# A nanobody against a Streptomyces helix-two turn-helix protein

The binder covers a surface of helices and loops, where hydrophobic side chains lie beside charged, mostly acidic ones. This surface belongs to an integration host factor-like helix-two turn-helix domain-containing protein from an unclassified Streptomyces.

Target sequence: MAMPVLTPAQRAEARRKAAAVRKERGELMAALKTGSLPLAALLERDDAVVGRIRLRRLVESLPGIGSVRAERLLAKLDISETRRIQGLGPNQRARLLALSPVRNGNRSGSVSLTGVGSR

Starting nanobody (VHH): QVQLQESGGGLVQAGGSLRLSCTTSGFFKFFQAPSWFRQAPGEEREFVGAIRREGGSTDYADSVKGRFTISRDNAKNTFYLQMNSLKTEDTAVYYCAASFKKSVRVDDPNDFKYWGQGTQVTVSS

Predicted structure:
Amino acid sequence: MAMPVLTPAQRAEARRKAAAVRKERGELMAALKTGSLPLAALLERDDAVVGRIRLRRLVESLPGIGSVRAERLLAKLDISETRRIQGLGPNQRARLLALSPVRNGNRSGSVSLTGVGSR
Amino acid sequence: QVQLQESGGGLVQAGGSLRLSCTTSGFFKFFQAPSWFRQAPGEEREFVGAIRREGGSTDYADSVKGRFTISRDNAKNTFYLQMNSLKTEDTAVYYCAASFKKSVRVDDPNDFKYWGQGTQVTVSS
């Protein structure tokens, strides 16, 4: 079956949504690059804004990572650089998070999570 | 690192008002649904209300609708809970909570990874 024909209003809405997604993705990537958003927080996003980001772009956006170092890190990850974030399994996400400089920032009382047994 | 801190709790007479603040780290603009929960001794954490990032829509527990209002100030990385017409049954520790998860279920505390330490609200009759 052919794709349904969109009305002009539906096409305009789709364009607005696409532009909003691109804008938000750019803001998130810039915040990652400057270190103002930790990678762990970014990876909590479970929607297409983050989920459709390719691994290469994500690694290139890590703080202090230039293109040469990004290539070395991508090789170490042993995950296709074209893989989208939404396609990463739990172990692959853990390997990616191990690249984060804030990985140890939650070490004070690290075994106590608010969502687990509260108090 | 992601940090939340409540302030503004205290003792207030029934019928009174109190405003709680949750000051957050500089990541506030990326929180999907800043939320308030509360917990009385021996009870589970109970949803109070949330404000969604997109559209600014708010959701409230039935027990507080019309009495409590959530607002946000993005420039101050802060969101608020204005509590009016307080009742003794509103006595609890109030927690602010945050998630970056787009599909966050605001009434499910297990969908929130980041929590404040809590502030006590005591409503005396």

None of these binders has been made or assayed; all structures and outcomes are computed. Numbering runs sequentially along each chain rather than by an antibody scheme. Every change is in the binder, and each mutant is built from and compared with the baseline, the best design so far.

## CDR1 and CDR3 around target E44 and R45

How is affinity affected by F to W at position 100, K to R at 101 and Y to D at 114?

Prediction: It decreases sharply. W100 keeps the contacts with target L37, A41 and E44, and R101 gains a salt bridge to target D46. However, D114 loses tyrosine's packing and hydrogen bond with target E44, plausibly a poor neighbour for another acid. No single change can be blamed.

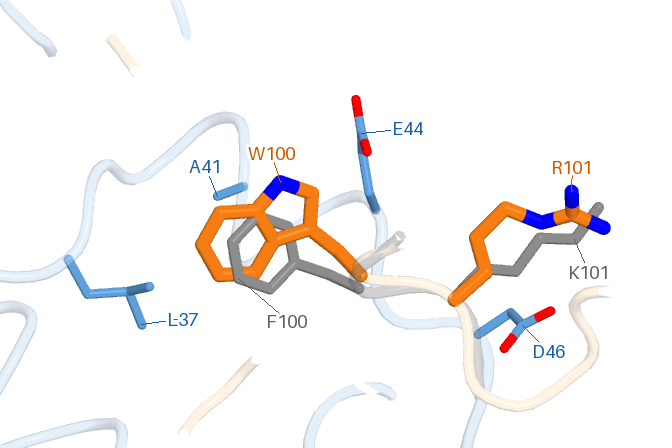
F to W at 100 and K to R at 101, with old side chains gray, new ones orange, and target L37, A41, E44 and D46 blue. The close-ups each come from a single predicted structure, whose polar contacts are dashed; some don't hold up in repeat predictions, and the text doesn't count them.

What verdict describes the binding consequence of Q to L at position 32?

Prediction: Decline. Both CDR1 side chains rest against target R45, and two like-charge pairings elsewhere disappear, so the contacts do not explain the loss.

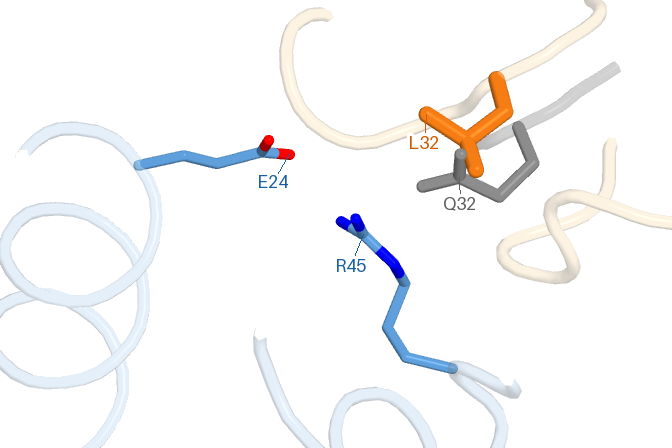
Q to L at 32, with target E24 and R45.

Suppose F to G at position 28 and F to L at 100 are introduced. What happens to binding?

Prediction: It likely improves, and this mutant becomes the baseline. Position 28 makes no lasting contact either way. In CDR3, the smaller L100 releases target L37 but keeps A41 and E44. The binder shifts, its F27 reaching target A41 and its K102 forming a salt bridge with target D47.

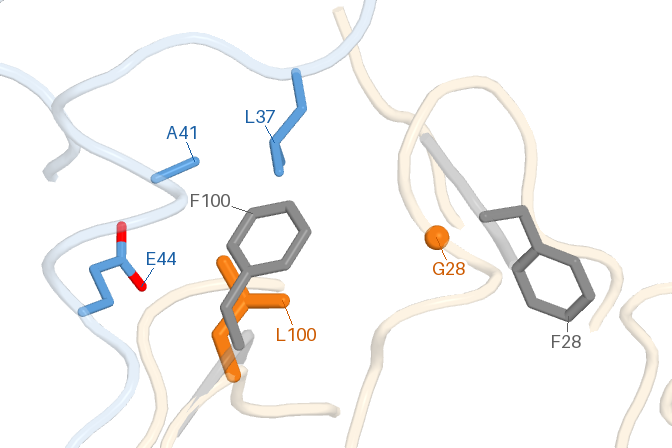
F to L at 100 and F to G at 28, with target L37, A41 and E44.

Does a mutant with F to Y at position 27, K to L at 113 and Y to R at 114 retain less affinity than the baseline?

Prediction: No, it retains about the same. Although the pose moves, Y27 still covers target L37, P38 and A41. L113 only grazes target E44, while R114 forms a salt bridge to it, perhaps compensating. The baseline stands.

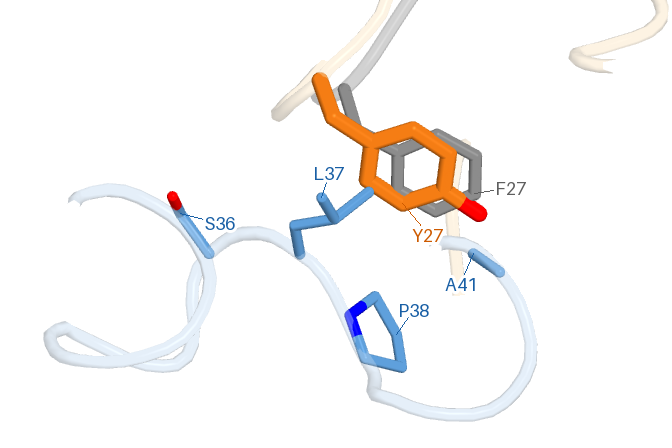
F to Y at 27, with target S36, L37, P38 and A41.

Is binding preserved, improved or reduced after F to L at position 27, L to I at 100 and K to R at 101?

Prediction: Greatly reduced. L27 loses target L37 and P38, and in the shifted pose binder K102 loses its bonds to target D46 and D47. These losses appear to outweigh I100 reaching target R45 and R101 pairing with target D46.

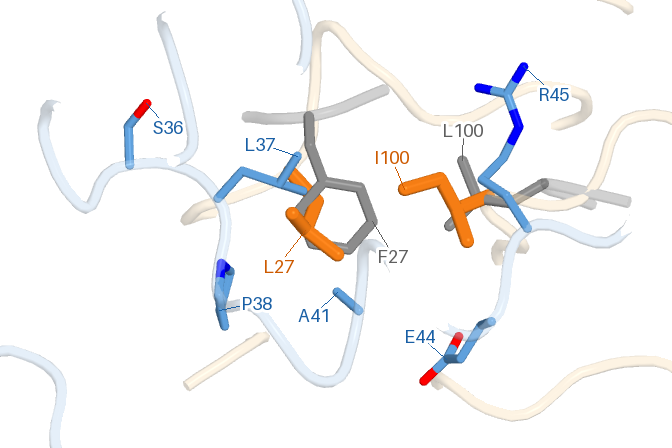
F to L at 27 and L to I at 100, with target L37, P38, A41, E44 and R45.

What is the effect on affinity of K to Q at position 29, Q to L at 32 and V to A at 104?

Prediction: Affinity increases, and all three changes carry forward. Positions 29 and 104 make no stable contact, but the binder resettles with L32 against target R45 and D47, and F30 gains a backbone hydrogen bond to that arginine. Leucine at 32 is unfavorable in the starting design, so its value may depend on its surroundings.

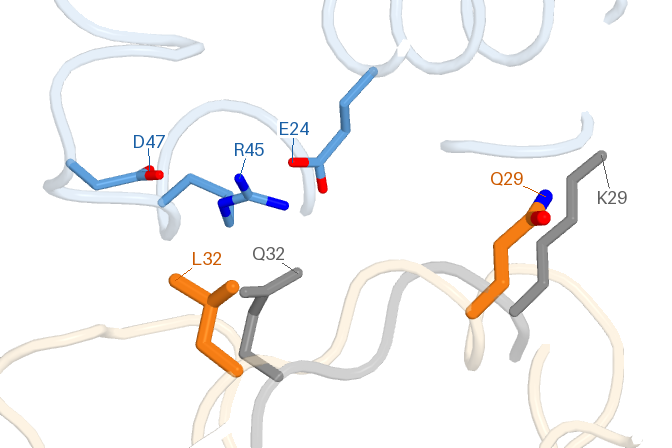
Q to L at 32 and K to Q at 29, with target E24, R45 and D47.

In brief, what follows for binding from L to Q at position 32, L to F at 100 and A to V at 104?

Prediction: Steep decline. Q32 hardly reaches target R45, F100 trades target R45 for L37, and V104 stays off the target. Binder F30 also loses its backbone bond, suggesting a looser hold around target R45.

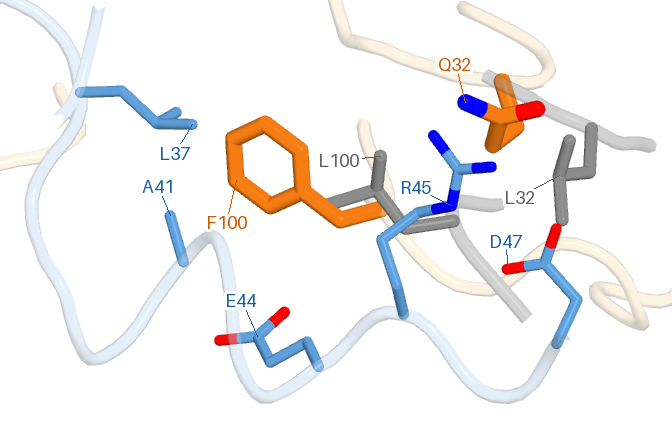
L to F at 100 and L to Q at 32, with target L37, A41, E44, R45 and D47.

Suppose the binder receives G to D at position 56, L to F at 100 and N to R at 110. How does binding respond?

Prediction: It probably weakens greatly. Positions 56 and 110 have no consistent target partner before or after. F100 loses target R45, and binder F27, F30 and L32 each lose an interaction, so the ring may be disturbing CDR1.

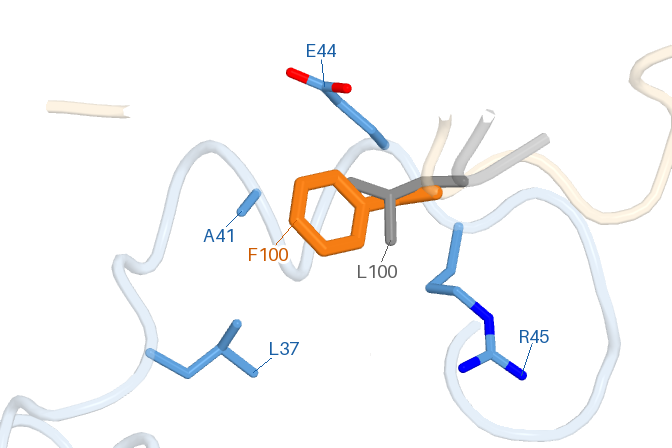
L to F at 100, with target L37, A41, E44 and R45.

## The hydrophobic contacts and the CDR2 edge

Does a mutant with F to Y at position 30 and L to D at 100 hold less affinity than the baseline?

Prediction: Yes, far less, and no reliable bound arrangement emerges. In the baseline, F30 lies against target E27, L28, A31 and L37, and L100 against target A41, E44 and R45. Burying a hydroxyl in the first patch or an acid in the second could be responsible.

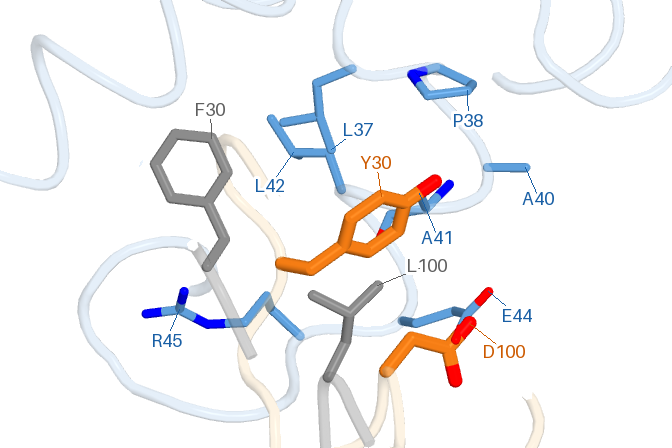
F to Y at 30 and L to D at 100, overlaid on the baseline pose, with target L37, A41, E44 and R45.

Does S to R at position 57 leave binding preserved, improved or reduced?

Prediction: Roughly preserved. Neither side chain at this CDR2 position steadily engages the target, so the added charge presumably has little to act on. The baseline keeps serine.

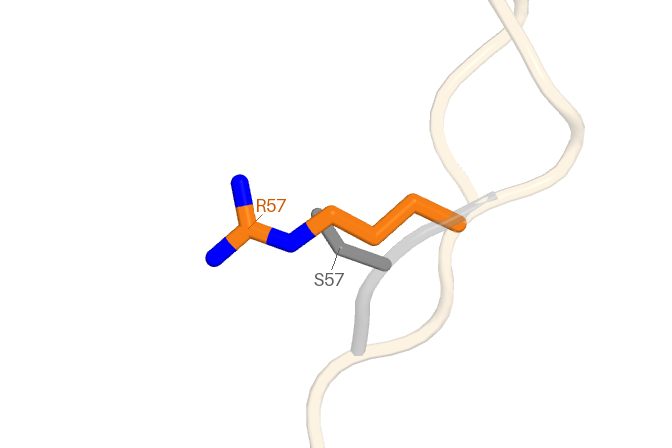
S to R at 57, with no target residue near enough to draw.

How does L to V at position 100 affect affinity?

Prediction: Affinity falls steeply. V100 keeps target E44 and R45 but loses A41, and as the pose shifts, binder L32 leaves target D47. Valine is hydrophobic but seems too short for this site.

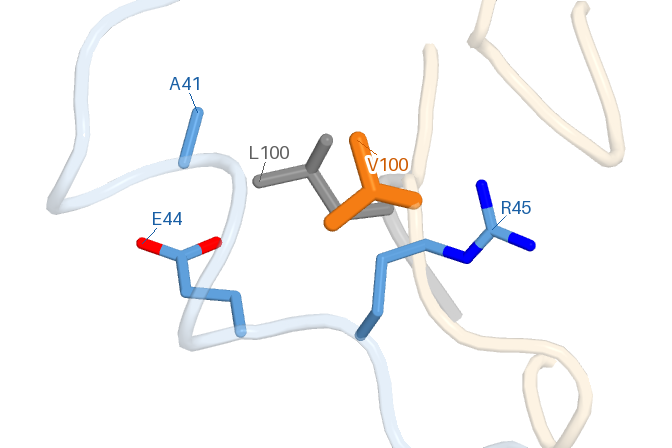
L to V at 100, the old binder overlaid on the new pose, with target A41, E44 and R45.

What does L to V at position 32 mean for binding?

Prediction: Decline. Where leucine lies against target R45 and D47, valine merely brushes R45, and binder F30 loses its backbone bond. In this baseline, leucine's reach apparently matters more than the salt bridge that binder K102 regains with target D47.

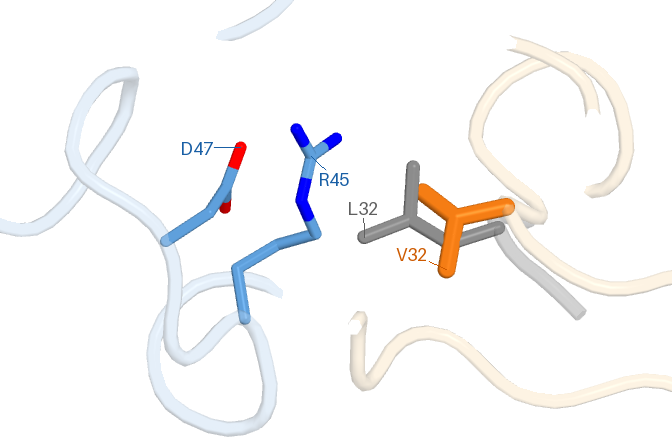
L to V at 32, with target R45 and D47.

Suppose F to N at position 30 is introduced. What becomes of binding?

Prediction: It probably weakens severely, and the binder cannot be placed with confidence. A small polar amide is likely a poor substitute for a ring covering target L28, A31 and L37.

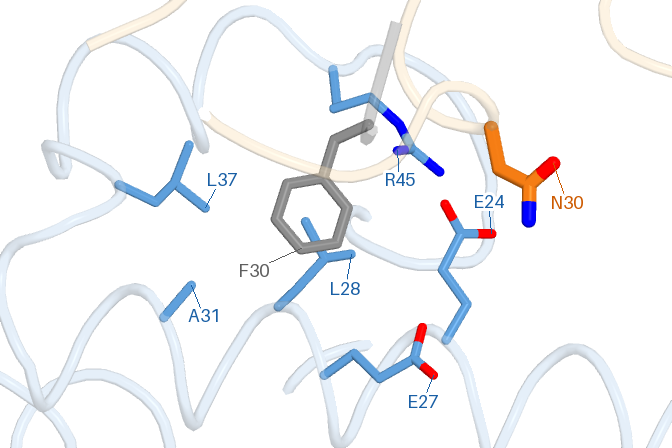
F to N at 30, overlaid on the baseline pose, with target E27, L28, A31 and L37.

Does F to E at position 30 leave less affinity than the baseline has?

Prediction: Yes, much less, again without a dependable pose. Glutamate removes the ring and would bring negative charge to a largely nonpolar patch beside target E27, both plausible costs.

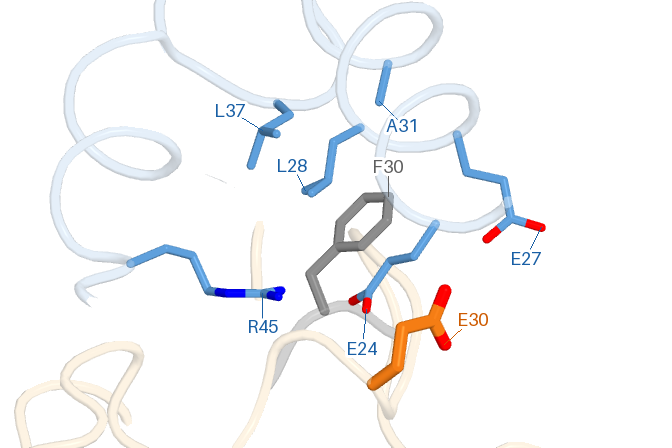
F to E at 30, overlaid on the baseline pose, with target E24, E27, L28, A31 and L37.

## CDR3 and the flank of CDR1

Is binding preserved, improved or reduced following L to F at position 100?

Prediction: Strongly reduced. F100 keeps leucine's partners and adds target L37, but the binder moves. Its F30 loses target L37 and the backbone bond to target R45, and its L32 loses target D47. The larger side chain seems to gain contact at its neighbours' expense.

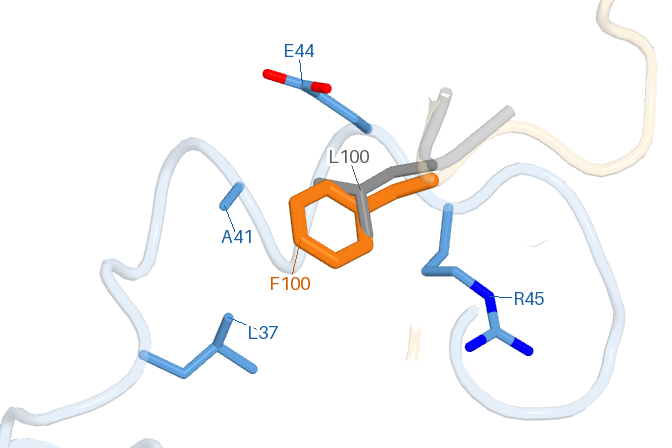
L to F at 100, with target L37, A41, E44 and R45.

What effect does K to R at position 101 have on affinity?

Prediction: None discernible, and the baseline stands. Arginine keeps the positive charge and the contact with target D46. It gives up a hydrogen bond to the backbone of target E44, which therefore looks dispensable.

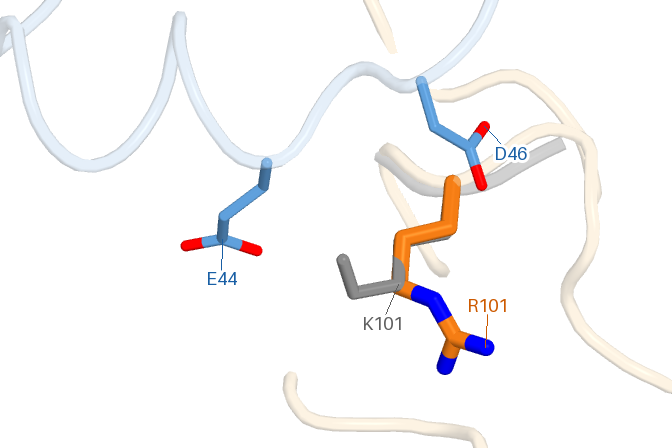
K to R at 101, with target E44 and D46.

Briefly, what is the binding consequence of L to K at position 100 and K to R at 113?

Prediction: Severe decline, with no trustworthy pose. Arginine could in principle keep K113's salt bridge to target E44, so a charge replacing the nonpolar L100 is the likelier cause, though neither change is tried alone.

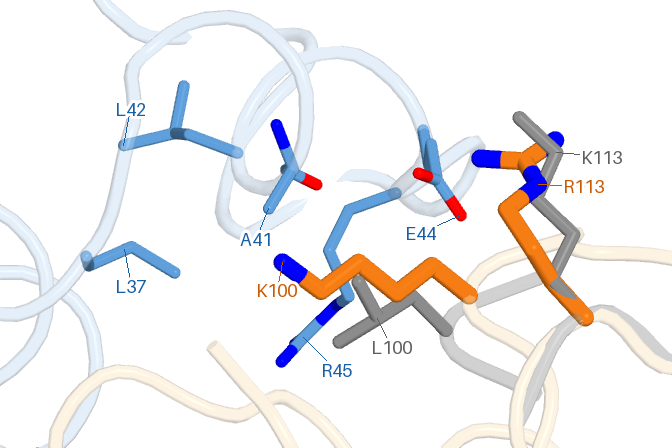
L to K at 100 and K to R at 113, overlaid on the baseline pose, with target A41, E44 and R45.

Suppose the binder takes P to Y at position 34. What happens to binding?

Prediction: It likely improves, and the change is kept. Neither residue makes sustained contact with the target, so contacts offer no explanation. Replacing a rigid proline might help CDR1 settle.

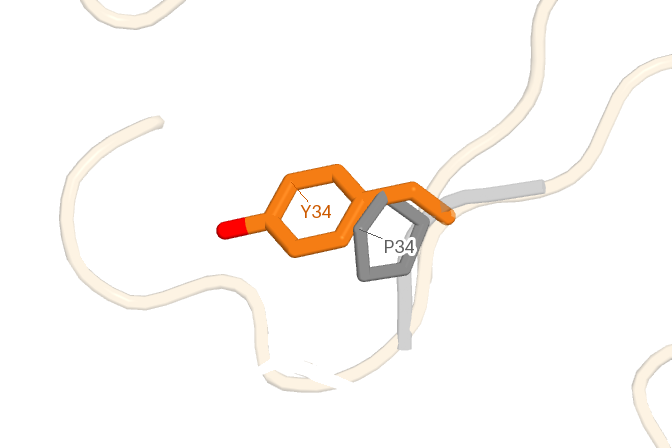
P to Y at 34, with no target residue near enough to draw.

## The whole interface

The mutant with Y34 is the best overall, with a confidently modelled interface and far better predicted binding than the start. It also carries G28, Q29, L32, L100 and A104.

Final sequence: QVQLQESGGGLVQAGGSLRLSCTTSGFGQFFLAYSWFRQAPGEEREFVGAIRREGGSTDYADSVKGRFTISRDNAKNTFYLQMNSLKTEDTAVYYCAASLKKSARVDDPNDFKYWGQGTQVTVSS

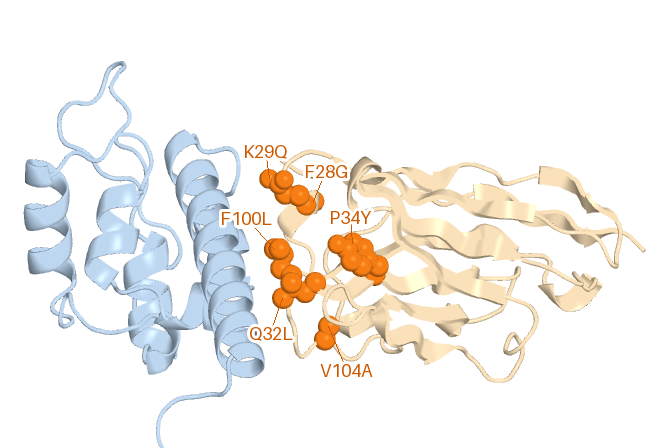
The final complex, with the target pale blue, the binder pale orange and side chains that differ from the start as orange spheres.

The predictions favor phenylalanine at binder position 30, over target L28, A31 and L37, and leucine at 100, against target A41, E44 and R45. An aromatic ring at 27 appears to suit target L37 and P38. Leucine at 32 is favored in the later pose, and tyrosine at 34 seems to help indirectly.

Around this core, the best design keeps polar partners for the target's acids: binder R53 for target E24, K113 and Y114 for target E44, and positions 101 to 103 for target D46, with lysine or arginine at 101.

The predictions disfavor polar or charged replacements at 30, valine at 32, and valine or phenylalanine at 100. Charge at 100, leucine at 27 and aspartate at 114 also look risky, though each appears only alongside other changes.